Engineer: A helical tyrosine, met by both CDR1 and CDR3 of our nanobody, marks this site on a DUF6980 domain-containing protein from the Bacteroidota/Chlorobiota group.

The target is: MDFDRFKKLHDKYSASDWNNLEMSDFSEYTEAMQENKEFHDWAVKSNLEAAGFDYSNYCCITMANHIFLSYDDNGEIDHGNHDVIMHKWEDGTYGIPVQDGGGSVVKIKFCPWCGSNLKTDE

The starting nanobody is: QVQLVESGGGLVQAGGSLRLSCAASGRTRIILAMGWFRQAPGKERDIVAAIRTSDGETYYADSVKGRFTISRDNAKNTVYLQMNSLKPEDTAVYYCNARLPFTGDTAGVNSWGQGTQVTVSS

Analyst: Every structure and effect on binding here comes from a prediction model, with nothing measured in a laboratory. That tyrosine is target Y13, and its neighbour W18 lies against binder A33, F37, I47 and R99. CDR1 also reaches the target stretch from F68 to D73.

Engineer: In the binder, what about R to P at position 29, A to S at 33, E to S at 57 and F to Y at 102?

Analyst: Predicted affinity decreases sharply. Originally, CDR1's R29 and A33 touch target F68 and W18, CDR2's E57 hydrogen-bonds to target S16, and CDR3's F102 rests against target Y13, Y29, T30 and M33. The variant has no reliable pose. Proline may disrupt the backbone bond from position 29 to target D73, but no change is isolated.

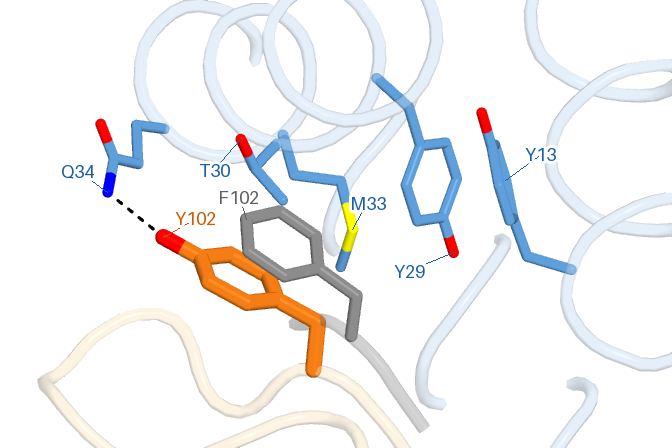
F to Y at position 102, old side chain gray and new orange, with target Y13, M33 and Q34 in blue. Here and below, any dashes link polar atoms that lie close in one sampled model; the text counts only contacts that most of the models share.

Engineer: And R to K at position 29 with T to D at 103?

Analyst: Predicted affinity decreases. Binder R29 bonds to the backbone of target A51, while T103 in CDR3 touches target V44. The new contacts are uncertain, but lysine lacks arginine's broad bonding group, and aspartate may suit a valine neighbour poorly.

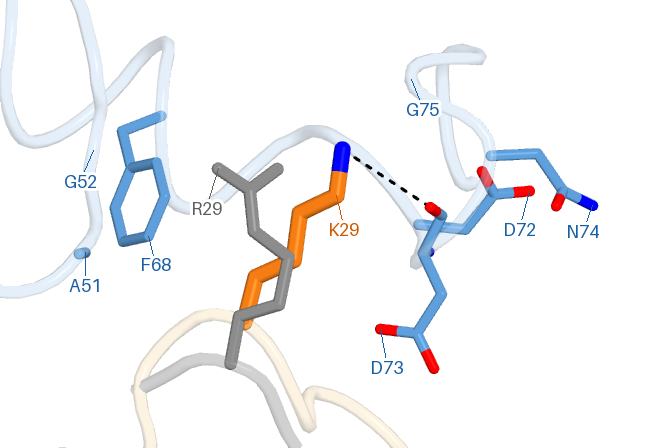
R to K at position 29, with target A51, F68 and D73.

Engineer: Take R to E at position 52, Y to R at 59, R to W at 99 and D to T at 105.

Analyst: There is a large decrease in predicted affinity. In CDR2, R52 only grazes the target, while Y59 meets target S16, D17 and N19. In CDR3, R99 engages target Y13 and W18, and D105 bonds to target H40. Without a trustworthy new pose, the cause stays open.

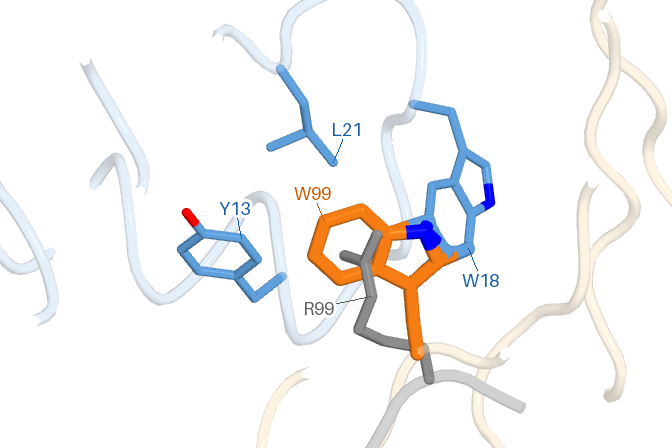
R to W at position 99, with target Y13, W18 and L21.

Engineer: What do A to S at position 33 and N to D at 110 do?

Analyst: Predicted affinity is essentially unchanged, so the start remains the best design so far. Serine keeps alanine's contact with target W18 and adds a hydrogen bond to it, while position 110 in CDR3 has no lasting contact either way. Binder V109 loses its backbone bond to target Y13, perhaps offsetting the gain.

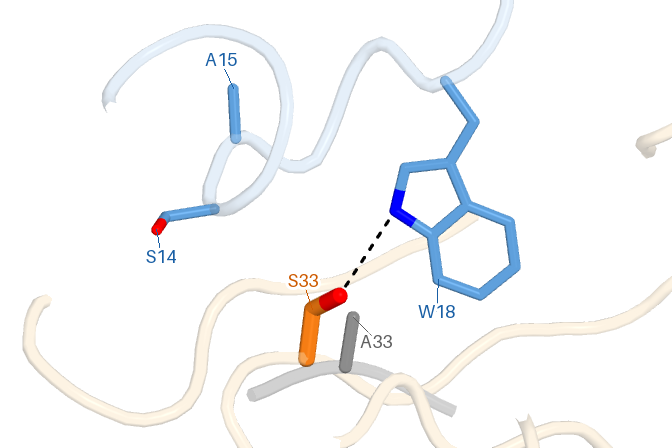
A to S at position 33, with target S14, A15 and W18.

Engineer: How about R to F at position 27, A to D at 33, R to L at 52 and F to E at 102?

Analyst: Predicted affinity decreases steeply, and no clear pose emerges. Phenylalanine cannot reproduce the side-chain bonds from CDR1's R27 to the target backbone at L69 and Y71. Acids at 33 and 102 may also be costly to bury against target W18 and M33.

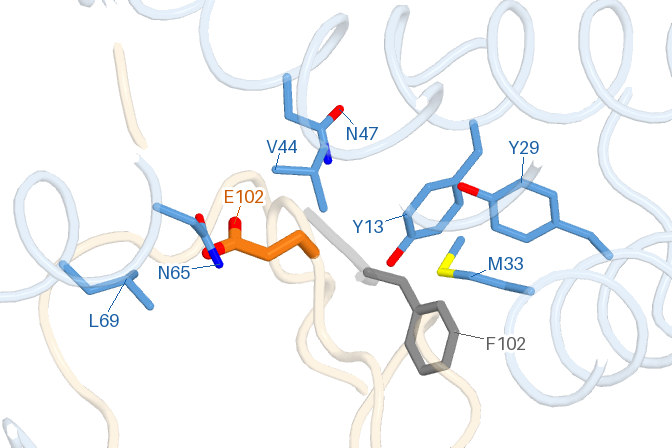
F to E at position 102, with target Y13, Y29 and M33.

Engineer: Y to T at position 59 and R to M at 99?

Analyst: Predicted affinity decreases greatly. The placement is unresolved, but threonine may be too short to span target S16 to N19 as tyrosine does, and methionine cannot donate arginine's hydrogen bond to the target Y13 backbone.

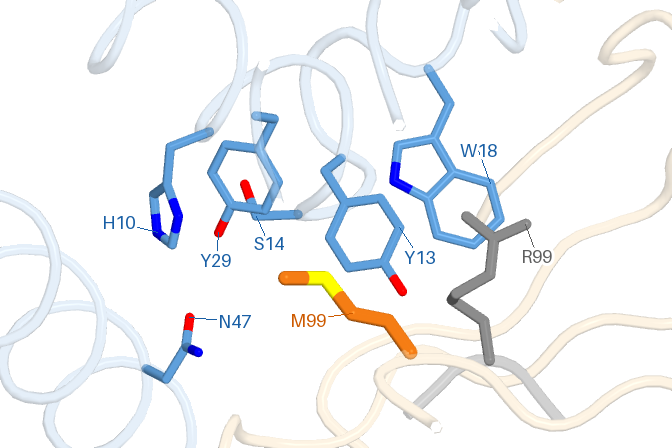
R to M at position 99, with target Y13, S14 and W18.

Engineer: Within CDR1, what of R to Y at position 29 and G to N at 35?

Analyst: The pair decreases predicted affinity sharply, leaving no dependable pose. Tyrosine may lose arginine's bond to target A51. Binder G35 only brushes target W18, and adding a side chain could crowd that spot.

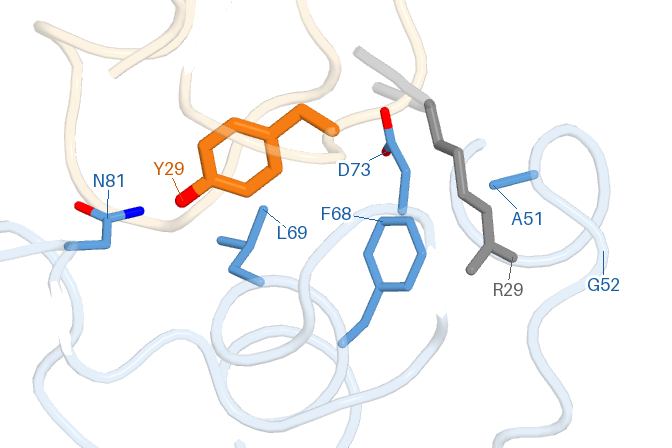
R to Y at position 29, overlaid on the earlier design's pose, with target A51, F68 and D73.

Engineer: Consider Y to W at position 59 and F to L at 102.

Analyst: Predicted affinity decreases by a wide margin. The new geometry is uncertain, though tryptophan may forfeit the hydrogen bond to target N19, and leucine offers no flat ring to target Y13 and Y29.

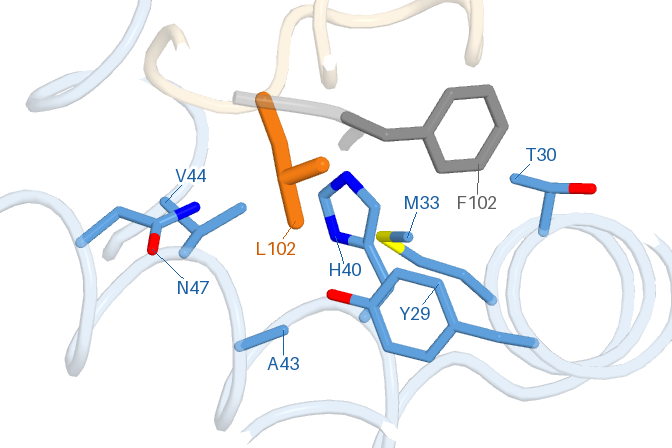
F to L at position 102, with target Y29, T30 and M33.

Engineer: And F to Y at position 102 with G to K at 108?

Analyst: Predicted affinity increases greatly, and this variant becomes the best design so far. Binder Y102 keeps a ring against target Y13, T30 and M33, no longer packs against target Y29, and gains a hydrogen bond to target Q34 and a backbone bond to target Y13. A hydroxyl plausibly suits this patch's polar rim. Position 108, also in CDR3, has no persistent contact before or after, but its contribution cannot be separated. Elsewhere, binder R29 lets go of target D73. Both changes carry forward.

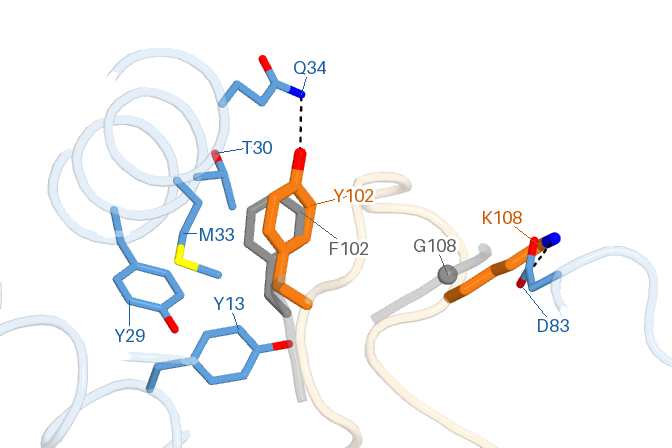
F to Y at position 102 and G to K at 108, with target Y13, M33, Q34 and D83.

Engineer: From there, I to P at position 30, T to L at 58, Y to R at 59 and Y to R at 102?

Analyst: Predicted affinity decreases heavily, with no credible pose. Binder T58 hardly reaches the target, but I30 touches target F68, Y59 covers target S16 and D17, and Y102 lies against target M33. Losing those packing side chains is a likely cause.

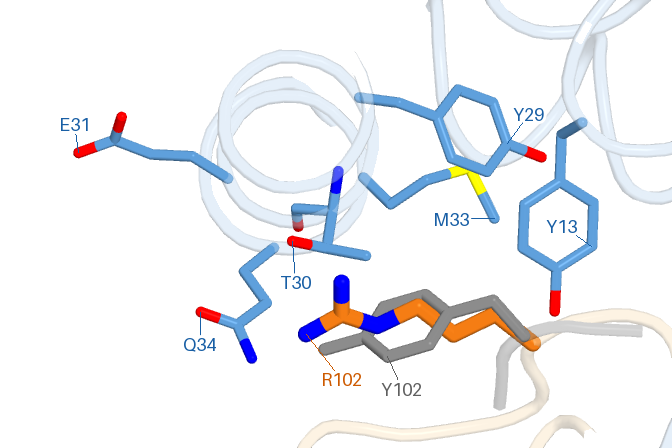
Y to R at position 102, overlaid on the earlier design's pose, with target Y13, M33 and Q34.

Engineer: What about G to K at position 26, R to H at 27, S to Y at 54 and T to N at 58?

Analyst: A large decrease in predicted affinity follows. Of these binder residues, only R27 makes substantial contact, bonding to the target L69 backbone. Histidine may fall short of it, and replacing glycine could distort CDR1, but the pose is too uncertain to tell.

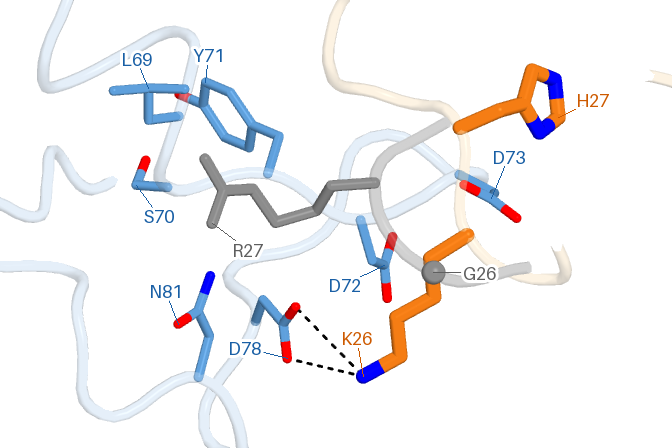
R to H at position 27 and G to K at 26, with target L69, D73 and D78.

Engineer: G to L at position 26 and P to F at 101?

Analyst: Predicted affinity decreases sharply. Binder G26 merely skims target D73, as P101 does target Y13 and N47, and the variant has no settled pose, so contacts do not explain it. Glycine and proline may be shaping their loops.

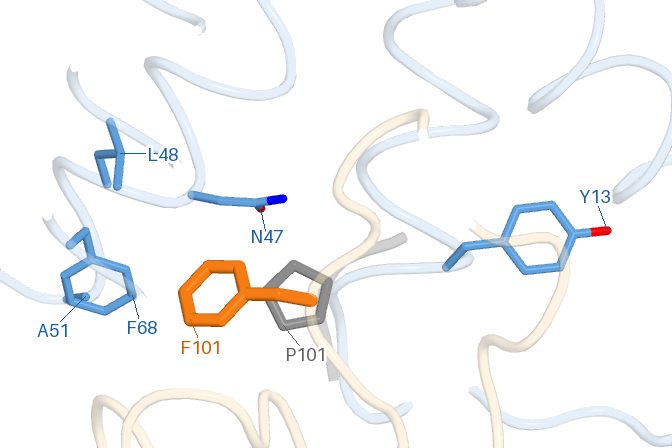
P to F at position 101, with target Y13, N47 and F68.

Engineer: Take R to K at position 27, A to S at 33, T to R at 53 and E to S at 57.

Analyst: Predicted affinity increases, and all four changes enter the best design so far. Binder K27 keeps the bond to the target L69 backbone, lies along target Y71 and D72, and forms a salt bridge with target D78, a natural match for this acidic loop. Binder Q1 gains bonds to target D78 and G80. Serine at 33 trades packing against target W18 for a bond to the target S14 backbone. In CDR2, position 53 still has no stable contact, and 57 loses its bond to target S16. The gains around D78 may matter most, though no variant isolates them.

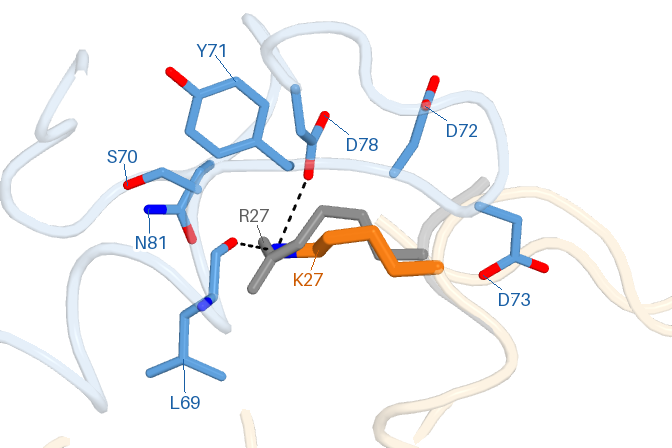
R to K at position 27, with target L69, Y71, D72 and D78.

Engineer: How about G to Y at position 26, I to L at 30, L to F at 32 and T to S at 103?

Analyst: Predicted affinity decreases steeply. In the best design so far, binder G26 bonds backbone to backbone with target D73, I30 touches target F68 and L69, L32 meets target Y13 and S14, and T103 touches target L69. The variant cannot be placed reliably, but these contacts may depend on exact shape.

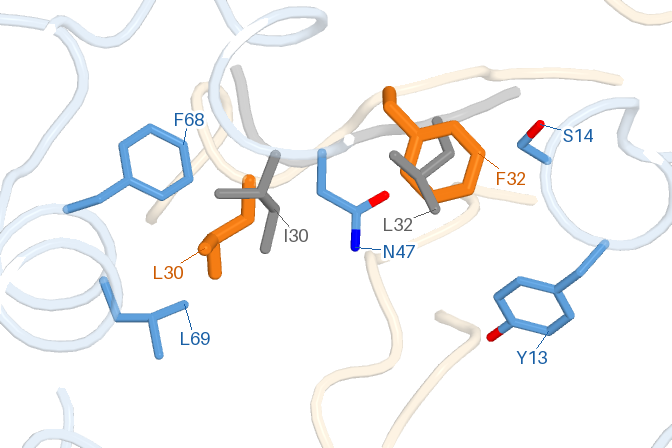
L to F at position 32 and I to L at 30, with target Y13, S14, F68 and L69.

Engineer: R to W at position 29, S to E at 33, Y to W at 102 and V to I at 109?

Analyst: Together they decrease predicted affinity greatly, and the pose is doubtful. Each side chain gains bulk where the old one already meets the target: R29 at target F68, S33 at target S14, Y102 at target Q34, and V109 at target Y13 and F26. Crowding is plausible, as is a cost from losing tyrosine's hydroxyl.

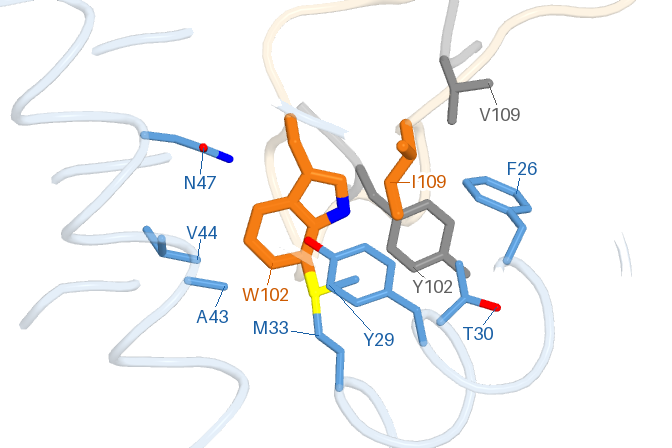
Y to W at position 102 and V to I at 109, with target F26, Y29, T30 and M33.

Engineer: And R to H at position 29, S to F at 33, G to R at 35 and P to G at 101?

Analyst: Predicted affinity decreases heavily. The binder shifts: H29 keeps a bond to the target F68 backbone and reaches target Y71 and D72, and F33 touches target S14 and A50. Binder R35 takes over the bond to target S14, while G101 makes only glancing contact. Binder Q1 loses target D78 and G80, so the new contacts apparently fail to repay the displacement.

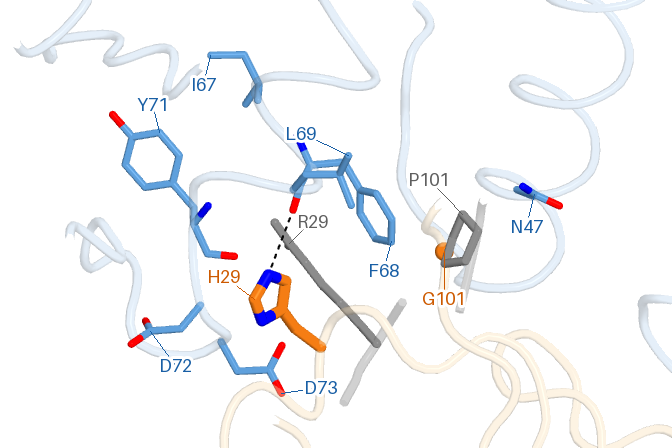
R to H at position 29 and P to G at 101, with target N47, F68, Y71 and D72.

Engineer: What of K to R at position 27 with R to N at 29?

Analyst: Predicted affinity decreases sharply. Binder R27 still bonds to the target L69 backbone but lacks lysine's packing and its salt bridge to target D78. Binder N29 touches target F68 without bonding to its backbone, and binder Q1 loses its contacts. A new salt bridge from binder K108 to target D83 does not appear to compensate. Either change could be responsible.

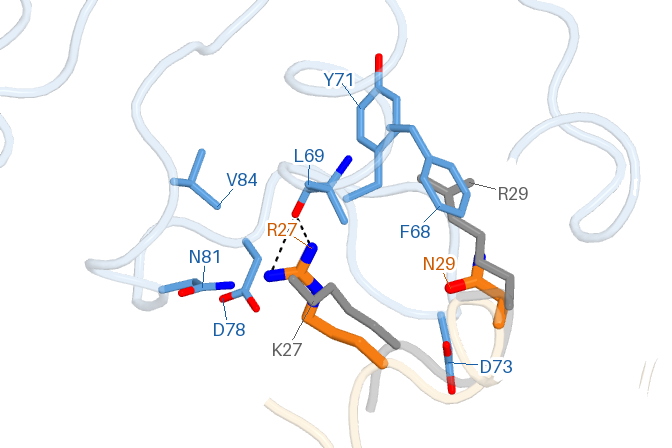
K to R at position 27 and R to N at 29, with target F68, L69 and D78.

Engineer: Which design comes out best overall?

Analyst: The one carrying K27, S33, R53, S57, Y102 and K108. Its predicted affinity increases greatly over the start, and its interface is modelled with confidence.

Its sequence is: QVQLVESGGGLVQAGGSLRLSCAASGKTRIILSMGWFRQAPGKERDIVAAIRRSDGSTYYADSVKGRFTISRDNAKNTVYLQMNSLKPEDTAVYYCNARLPYTGDTAKVNSWGQGTQVTVSS

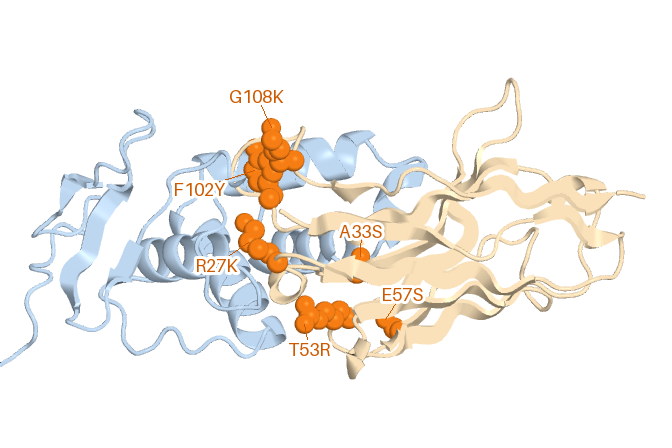
The whole final complex, with the target pale blue, the binder pale orange and side chains that differ from the start as orange spheres.

Engineer: So what does this target want from a binder?

Analyst: The predictions favor surrounding target Y13 with binder L32, R99, V109 and a tyrosine at 102, whose ring meets target M33 and whose hydroxyl reaches target Q34. Binder R99 also covers target W18, and Y59 rests on target D17. In CDR1, they favor lysine at 27 for target D78, threonine at 28 for target D73, arginine at 29 and isoleucine at 30 for target F68, and a small residue at 33.

They argue against replacing binder R29, Y59, R99 or P101, adding side chains at G26 or G35, putting acids or bulk at 33, and using charged residues, leucine or tryptophan at 102. Every variant combines changes, so each preference is an inference about its position.